# Designing a Minibinder for a Shewanella Ankyrin Repeat Domain-Containing Protein

Target sequence: MNIYSFISSVFLWAVISTPIYAKPVGTGAETLASPEQLSDYFFAAARVGDIEVLSTFIDAGFPIDQANQKSYTALMVAAYAGQYSVTDLLLQRGANACVQDKRGNTAIMGALIKAEFRIVSLLYSYECDESLINKSGMSLEEFARYWGQADKLKAIKDSV

Starting minibinder: MKLSEVYKGFAEEVPKEIQEYLDSGDDEEMLERAKKAEKTVEKLLGLMEKKVEEIKKNSPNPGKEAEEAIEYYIKIAILLALALLNPSQ

Co-folded model of the target and the binder:
Amino acid sequence: MNIYSFISSVFLWAVISTPIYAKPVGTGAETLASPEQLSDYFFAAARVGDIEVLSTFIDAGFPIDQANQKSYTALMVAAYAGQYSVTDLLLQRGANACVQDKRGNTAIMGALIKAEFRIVSLLYSYECDESLINKSGMSLEEFARYWGQADKLKAIKDSV
Amino acid sequence: MKLSEVYKGFAEEVPKEIQEYLDSGDDEEMLERAKKAEKTVEKLLGLMEKKVEEIKKNSPNPGKEAEEAIEYYIKIAILLALALLNPSQ
Repeated sequence: MNIYSFISSVFLWAVISTPIYAKPVGTGAETLASPEQLSDYFFAAARVGDIEVLSTFIDAGFPIDQANQKSYTALMVAAYAGQYSVTDLLLQRGANACVQDKRGNTAIMGALIKAEFRIVSLLYSYECDESLINKSGMSLEEFARYWGQADKLKAIKDSV
Repeated sequence: MKLSEVYKGFAEEVPKEIQEYLDSGDDEEMLERAKKAEKTVEKLLGLMEKKVEEIKKNSPNPGKEAEEAIEYYIKIAILLALALLNPSQ
């Protein structure tokens, strides 16, 4: 018997034995199964660029566009962190590039602030409606101008 | 020496009552969740072994790094498996 069999047996045994016949309060299962703790690992994987862990979450059915408590999706977190491969994975797996955070900003706007221009180019291919504005009333082009990135955004648009 | 051999002493057989419940077919949804959880755990433990082998080859201080990697992957495996087995994630 190896560690794989041990872990699987413990999980299956806990599921069968505990939730069906009792409503235990303060069990180890409640502590281990916190939705917030699981979400923290998902966003950490996006931030540090752990493709294989992130892919495993998505394959297991973790909601790809789940926002954290700061209103950020994993796509935004990856874009802000400069994680090109994670950003690409999330987009290929159907992440919505046009979700807006609490300021109305999209992932591409955050990538612009962070000067992550490879990621800006990648996200530009997943077009949002050009009429989309943030809560300051700025379109993507106005946002780039405000942050001094207008020339970079123009260069990216011309290369498409 | 493989890390799986270090932990071999913690492995247990699934209790017979649990095996019979899983094989009953009376709860197909629960069985599907259990199969998905098992597949997810197997994937993460494979990633863990790969990372530990990489650490052994490349790290000047492999003992501590391997310990941290094992803890990381096992915590994720436990949390994902529990979420899959509990639909109110």

Nothing was tested experimentally: all structures and effects on binding are a model's predictions.

## Helices 3 and 4

When Ala11Ile, Tyr21Phe, Thr40Tyr and Leu82Phe were applied in the first trial, binding was predicted to persist about unchanged. Tyr40 packed against target Thr56, Asp59 and Ala60 and hydrogen-bonded to the Asp59 backbone, where threonine had only grazed the surface. Phe82 kept target Leu32 but exchanged Ala33 for Ile16. The new contacts brought no net benefit, and the starting design remained the reference, the best design so far.

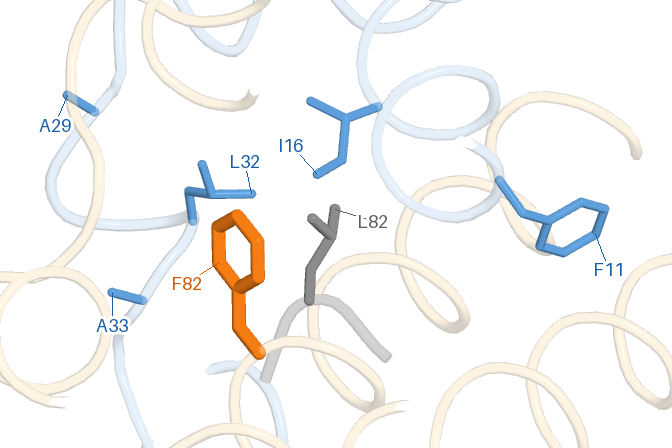
Leu82Phe near target Ile16, Leu32 and Ala33, with the old side chain gray, the new one orange and target residues blue. Throughout, dashed lines are the polar contacts of just the one model drawn; some don't hold up in repeat predictions, and the text doesn't count them.

Together, Leu3Met, Val6Pro, Glu49Asn and Ile76Met pushed predicted binding upward. Only position 76, on helix 4, touched the target. Isoleucine had packed against target Tyr41 and Phe57; the longer, flexible methionine also reached Val53. As the pose shifted, binder Leu47 and Tyr73 met Val53 too. Fuller coverage of this hydrophobic patch plausibly helped, although no replacement was tested alone. All four entered the new reference.

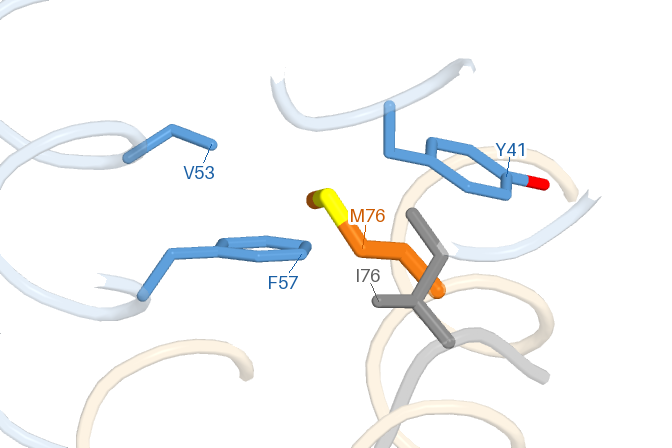
Ile76Met beside target Tyr41, Val53 and Phe57, with the old binder laid onto the new pose.

With the reference as the baseline, Ala66Ile, Ile70Arg, Met76Ile and Ser88Ala lowered predicted affinity. Restoring isoleucine removed the contacts of binder positions 76, 47 and 73 with target Val53, and binder Lys36 lost its hydrogen bond to the target Ala60 backbone. This reversal supported methionine at 76, though the other replacements, none touching the target, may have contributed. The reference stood.

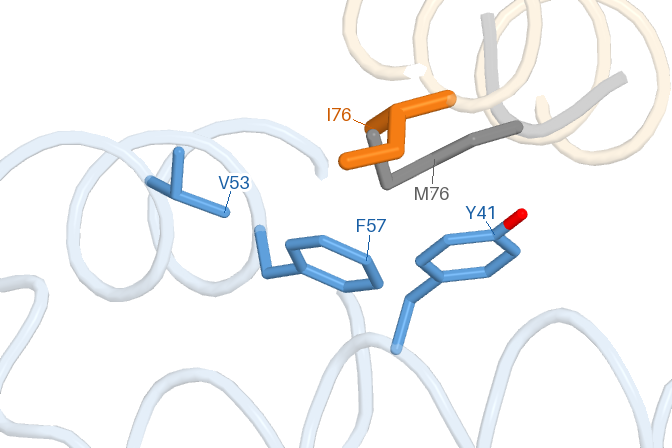
Met76Ile beside target Tyr41, Val53 and Phe57.

When Glu42Asp, Lys75His, Met76Arg and Ala83Glu were applied, binding was predicted to weaken sharply. The model could not place this variant reliably, and it was discarded. Met76 had lain against the hydrophobic patch, and Ala83 had brushed target Leu38. Burying charges at these sites would probably be costly, since they would have to shed water.

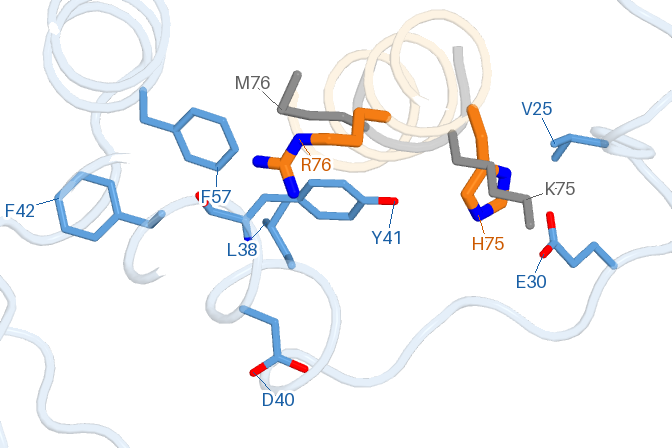
Lys75His and Met76Arg near target Leu38, Tyr41 and Phe57, with the variant laid onto the earlier pose.

## The edges of the hydrophobic patch

Met30Asn, Leu45Phe, Lys50Arg and Tyr72Phe pushed predicted binding downward. Arg50 preserved the salt bridge to target Glu52, Phe72 still packed on target Tyr41, and Phe45 gained target Phe11. Binder Tyr73 slipped off target Val53, but the contacts offered no clear explanation. The reference was retained.

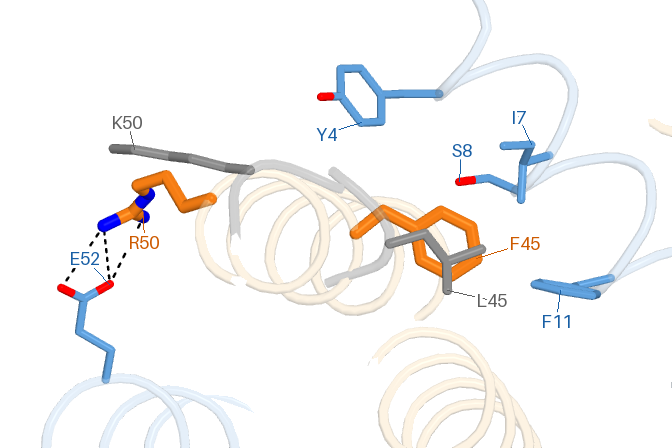
Leu45Phe and Lys50Arg with target Phe11 and Glu52, the old binder laid onto the new pose.

Against the reference, Phe10Tyr, Tyr21Val, Leu82Lys and Leu84Trp lowered predicted affinity greatly. No dependable pose emerged, and none was kept. Binder Leu82 had packed on target Leu32, and binder Leu84 on target Ala60. Lysine may have been too polar for the first site, or tryptophan too bulky for the second.

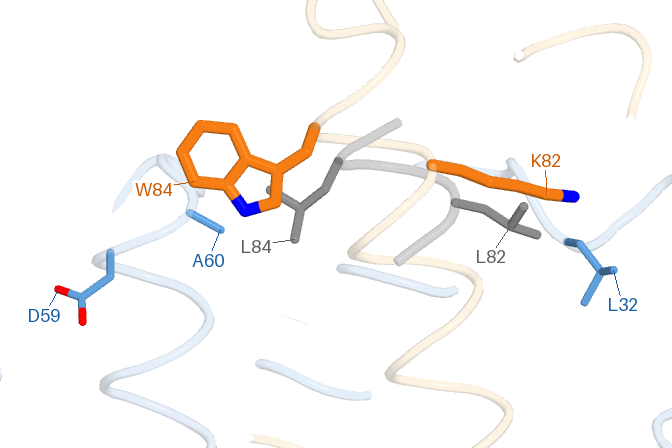
Leu82Lys and Leu84Trp near target Leu32, Asp59 and Ala60.

When Asp27Glu, Leu31Thr, Lys36Glu and Ala81Lys were applied, binding was expected to weaken severely. The binding position became uncertain, and the variant was dropped. Of these binder residues, only Lys36 had made steady contact, packing on target Ala60 and hydrogen-bonding to its backbone. Glutamate could not donate that bond and might have been repelled by target Asp59.

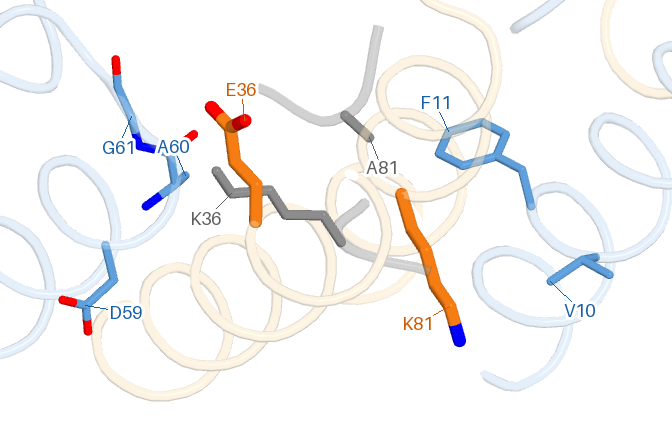
Lys36Glu and Ala81Lys near target Phe11, Asp59 and Ala60, with the variant laid onto the earlier pose.

## Helix 4 along target Leu38 and Tyr41

Lys75Leu, Leu79Phe, Leu85Gln and Gln89Arg drove predicted binding far downward. Binder Leu79 had packed on target Ala33 and Tyr41. Phenylalanine lost Ala33 and spread across Leu32, Gln37, Leu38 and Tyr41, while binder Arg89 reached target Pro35. The rigid ring may have fitted poorly despite touching more of the target. The reference stayed.

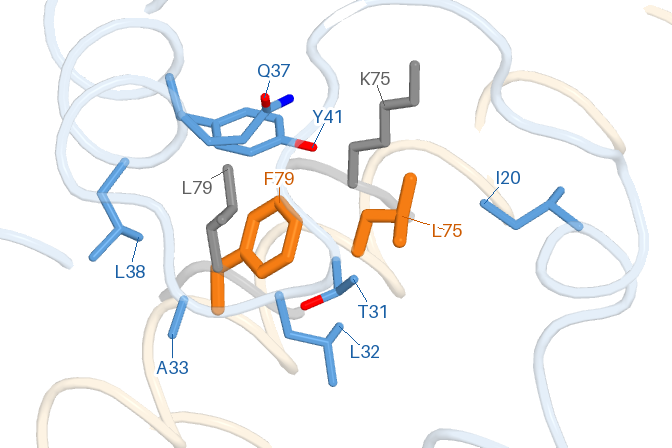
Leu79Phe and Lys75Leu among target Leu32, Ala33, Gln37, Leu38 and Tyr41.

Relative to the reference, Leu31Ile, Tyr72Met, Leu80Ile and Ala83Gln reduced predicted affinity. Met72 retained target Tyr41, and Ile80 retained target Leu38, Phe57 and Ala60. Gln83 packed more fully on target Leu38, and Ile31 reached target Ile3. These contacts did not explain the decline, although isoleucine's branching near the backbone may have suited helix 4 less well at position 80. Nothing was carried forward.

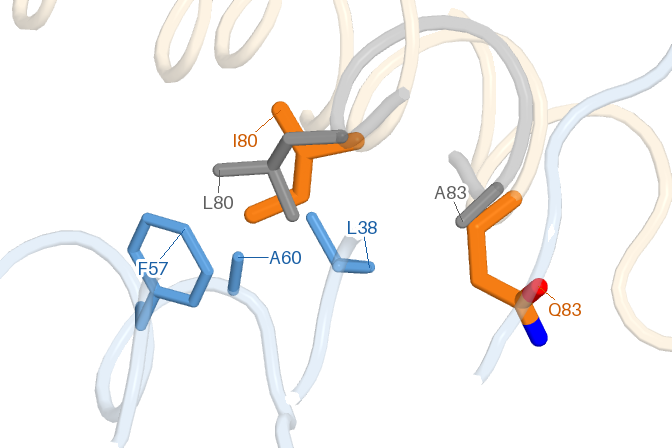
Leu80Ile and Ala83Gln beside target Leu38, Phe57 and Ala60.

When Tyr21Phe, Leu45Ile, Lys75Met and Ala81Met were applied, binding was predicted to weaken. Met75 packed on target Leu32 and Tyr41, where lysine had only skimmed Tyr41. Ile45 gained target Trp13, and Met81 gained target Val10 and Phe11. The added hydrophobic contacts left the loss unexplained, and the reference held.

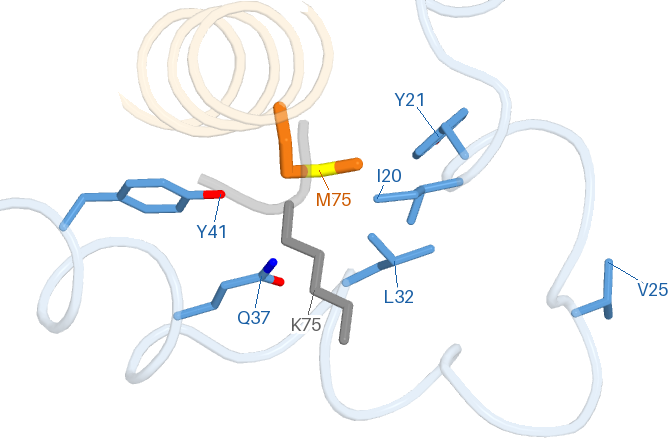
Lys75Met near target Leu32, Gln37 and Tyr41.

## The flanks near target Glu52 and Ala60

Leu47Tyr, Ile70Leu, Leu79Ala and Ala81Gln pushed predicted binding steeply downward. Tyr47 kept target Glu52 and Val53 and added a hydrogen bond to Asp50. However, Ala79 touched only target Leu32, giving up Ala33 and Tyr41, and binder Lys43 left target Thr56. Together with the phenylalanine trial, this suggested that position 79 needed a side chain of intermediate size. The variant was set aside.

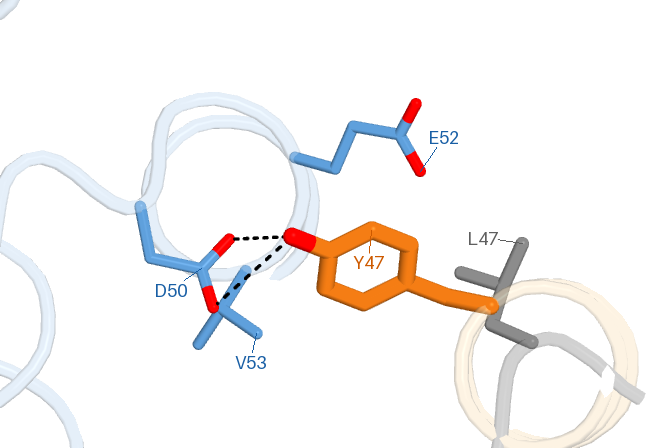
Leu47Tyr beside target Asp50, Glu52 and Val53, with the old binder laid onto the new pose.

Measured against the reference, Lys8Ser, Glu42Lys, Leu84Ile and Asn86Asp raised predicted affinity. Ile84 packed on target Ala60 as leucine had, and the other positions made no steady contact before or after. The pose shifted and binder Tyr73 lost target Val53, so that contact was evidently dispensable. The contacts did not account for the gain. All four replacements passed into the new reference.

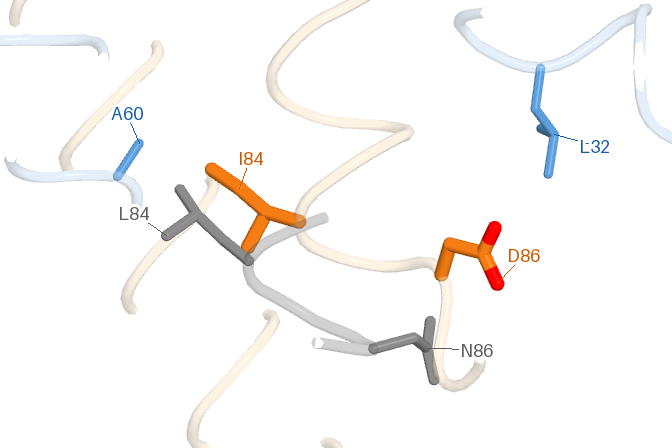
Leu84Ile and Asn86Asp with target Leu32 and Ala60.

## The surface around target Phe57 and Leu12

When Pro15Lys, Leu22Val, Lys36Arg and Met76Phe were applied, binding was expected to weaken greatly. The variant had no reliable pose and was not kept. Phenylalanine may have been too rigid for the space Met76 occupied among target Tyr41, Val53 and Phe57. Arginine, despite preserving the charge, may also have disturbed the bond from binder position 36 to target Ala60.

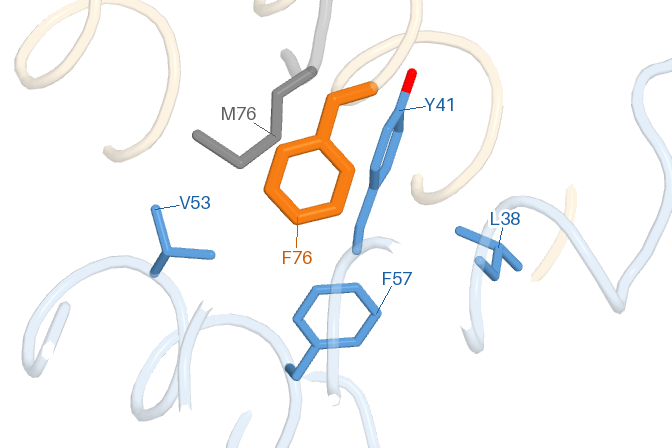
Met76Phe among target Leu38, Tyr41, Val53 and Phe57.

Glu38Arg, Glu71Gly, Leu80Tyr and Leu85Phe sent predicted binding far downward. Again the model found no trustworthy placement, and the reference stood. Binder Leu80 had nestled against target Leu38, Phe57 and Ala60, where a large ring with a hydroxyl might not fit. Glycine at 71 could also have destabilized helix 4.

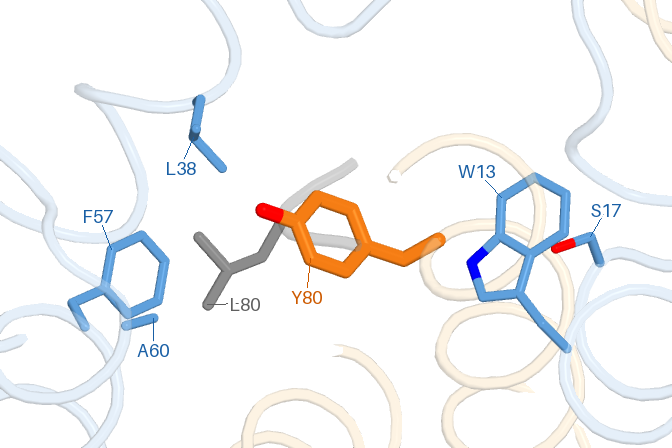
Leu80Tyr near target Leu38, Phe57 and Ala60, with the variant laid onto the earlier pose.

With the reference as the baseline, Met30Gln, Glu38Arg, Tyr72Lys and Ala83Ser lowered predicted affinity. Arg38 packed on target Leu12 as glutamate had, so this replacement did not by itself preclude a pose. Ser83 still only brushed target Leu38. Lys72 kept target Tyr41, though perhaps less effectively than a ring. These replacements were dropped.

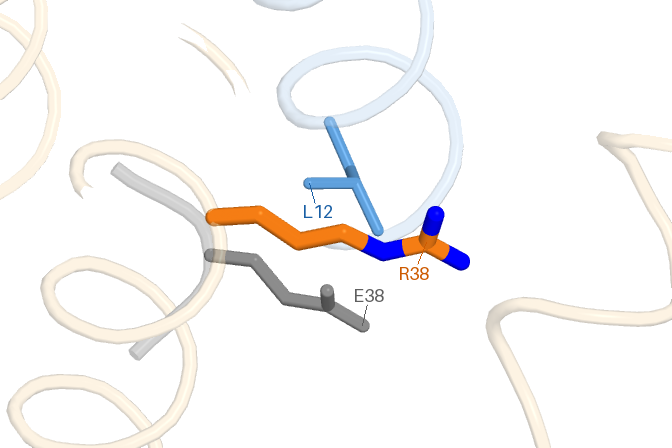
Glu38Arg beside target Leu12, with the old binder laid onto the new pose.

## The complete interface

The best design came from the twelfth trial and carried Leu3Met, Val6Pro, Lys8Ser, Glu42Lys, Glu49Asn, Ile76Met, Leu84Ile and Asn86Asp. It was predicted to bind far better than the start, with a confidently modelled interface.

Final sequence: MKMSEPYSGFAEEVPKEIQEYLDSGDDEEMLERAKKAEKTVKKLLGLMNKKVEEIKKNSPNPGKEAEEAIEYYIKMAILLALAILDPSQ

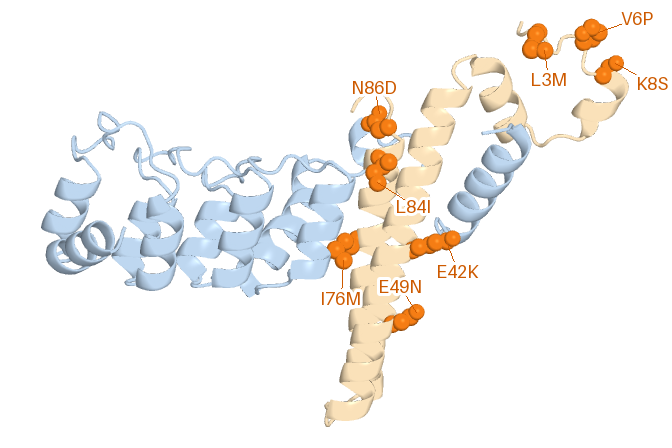
The final complex, with the target pale blue, the binder pale orange and side chains differing from the start as orange spheres.

The predictions favored a nonpolar, non-aromatic core on binder helix 4: flexible Met76 against target Tyr41, Val53 and Phe57; Leu79 against Ala33, Gln37 and Tyr41; and Leu80 against Leu38, Phe57 and Ala60. Around it, the favored design set Tyr72 on target Tyr41, Leu82 on target Leu32 and Ile84 on target Ala60. On helix 3, Leu44 and Leu47 covered target Thr56 and Val53, Lys43 and Lys50 formed salt bridges with target Glu52, and Lys36 donated a hydrogen bond to the target Ala60 backbone.

The predictions disfavored variants with aromatic rings at binder positions 76, 79 or 80, a charge at 76, 82 or 83, alanine at 79, tryptophan at 84, or a replacement for Lys36. Because replacements always came in groups, these preferences remained inferences. Additional contacts alone did not ensure better predicted binding.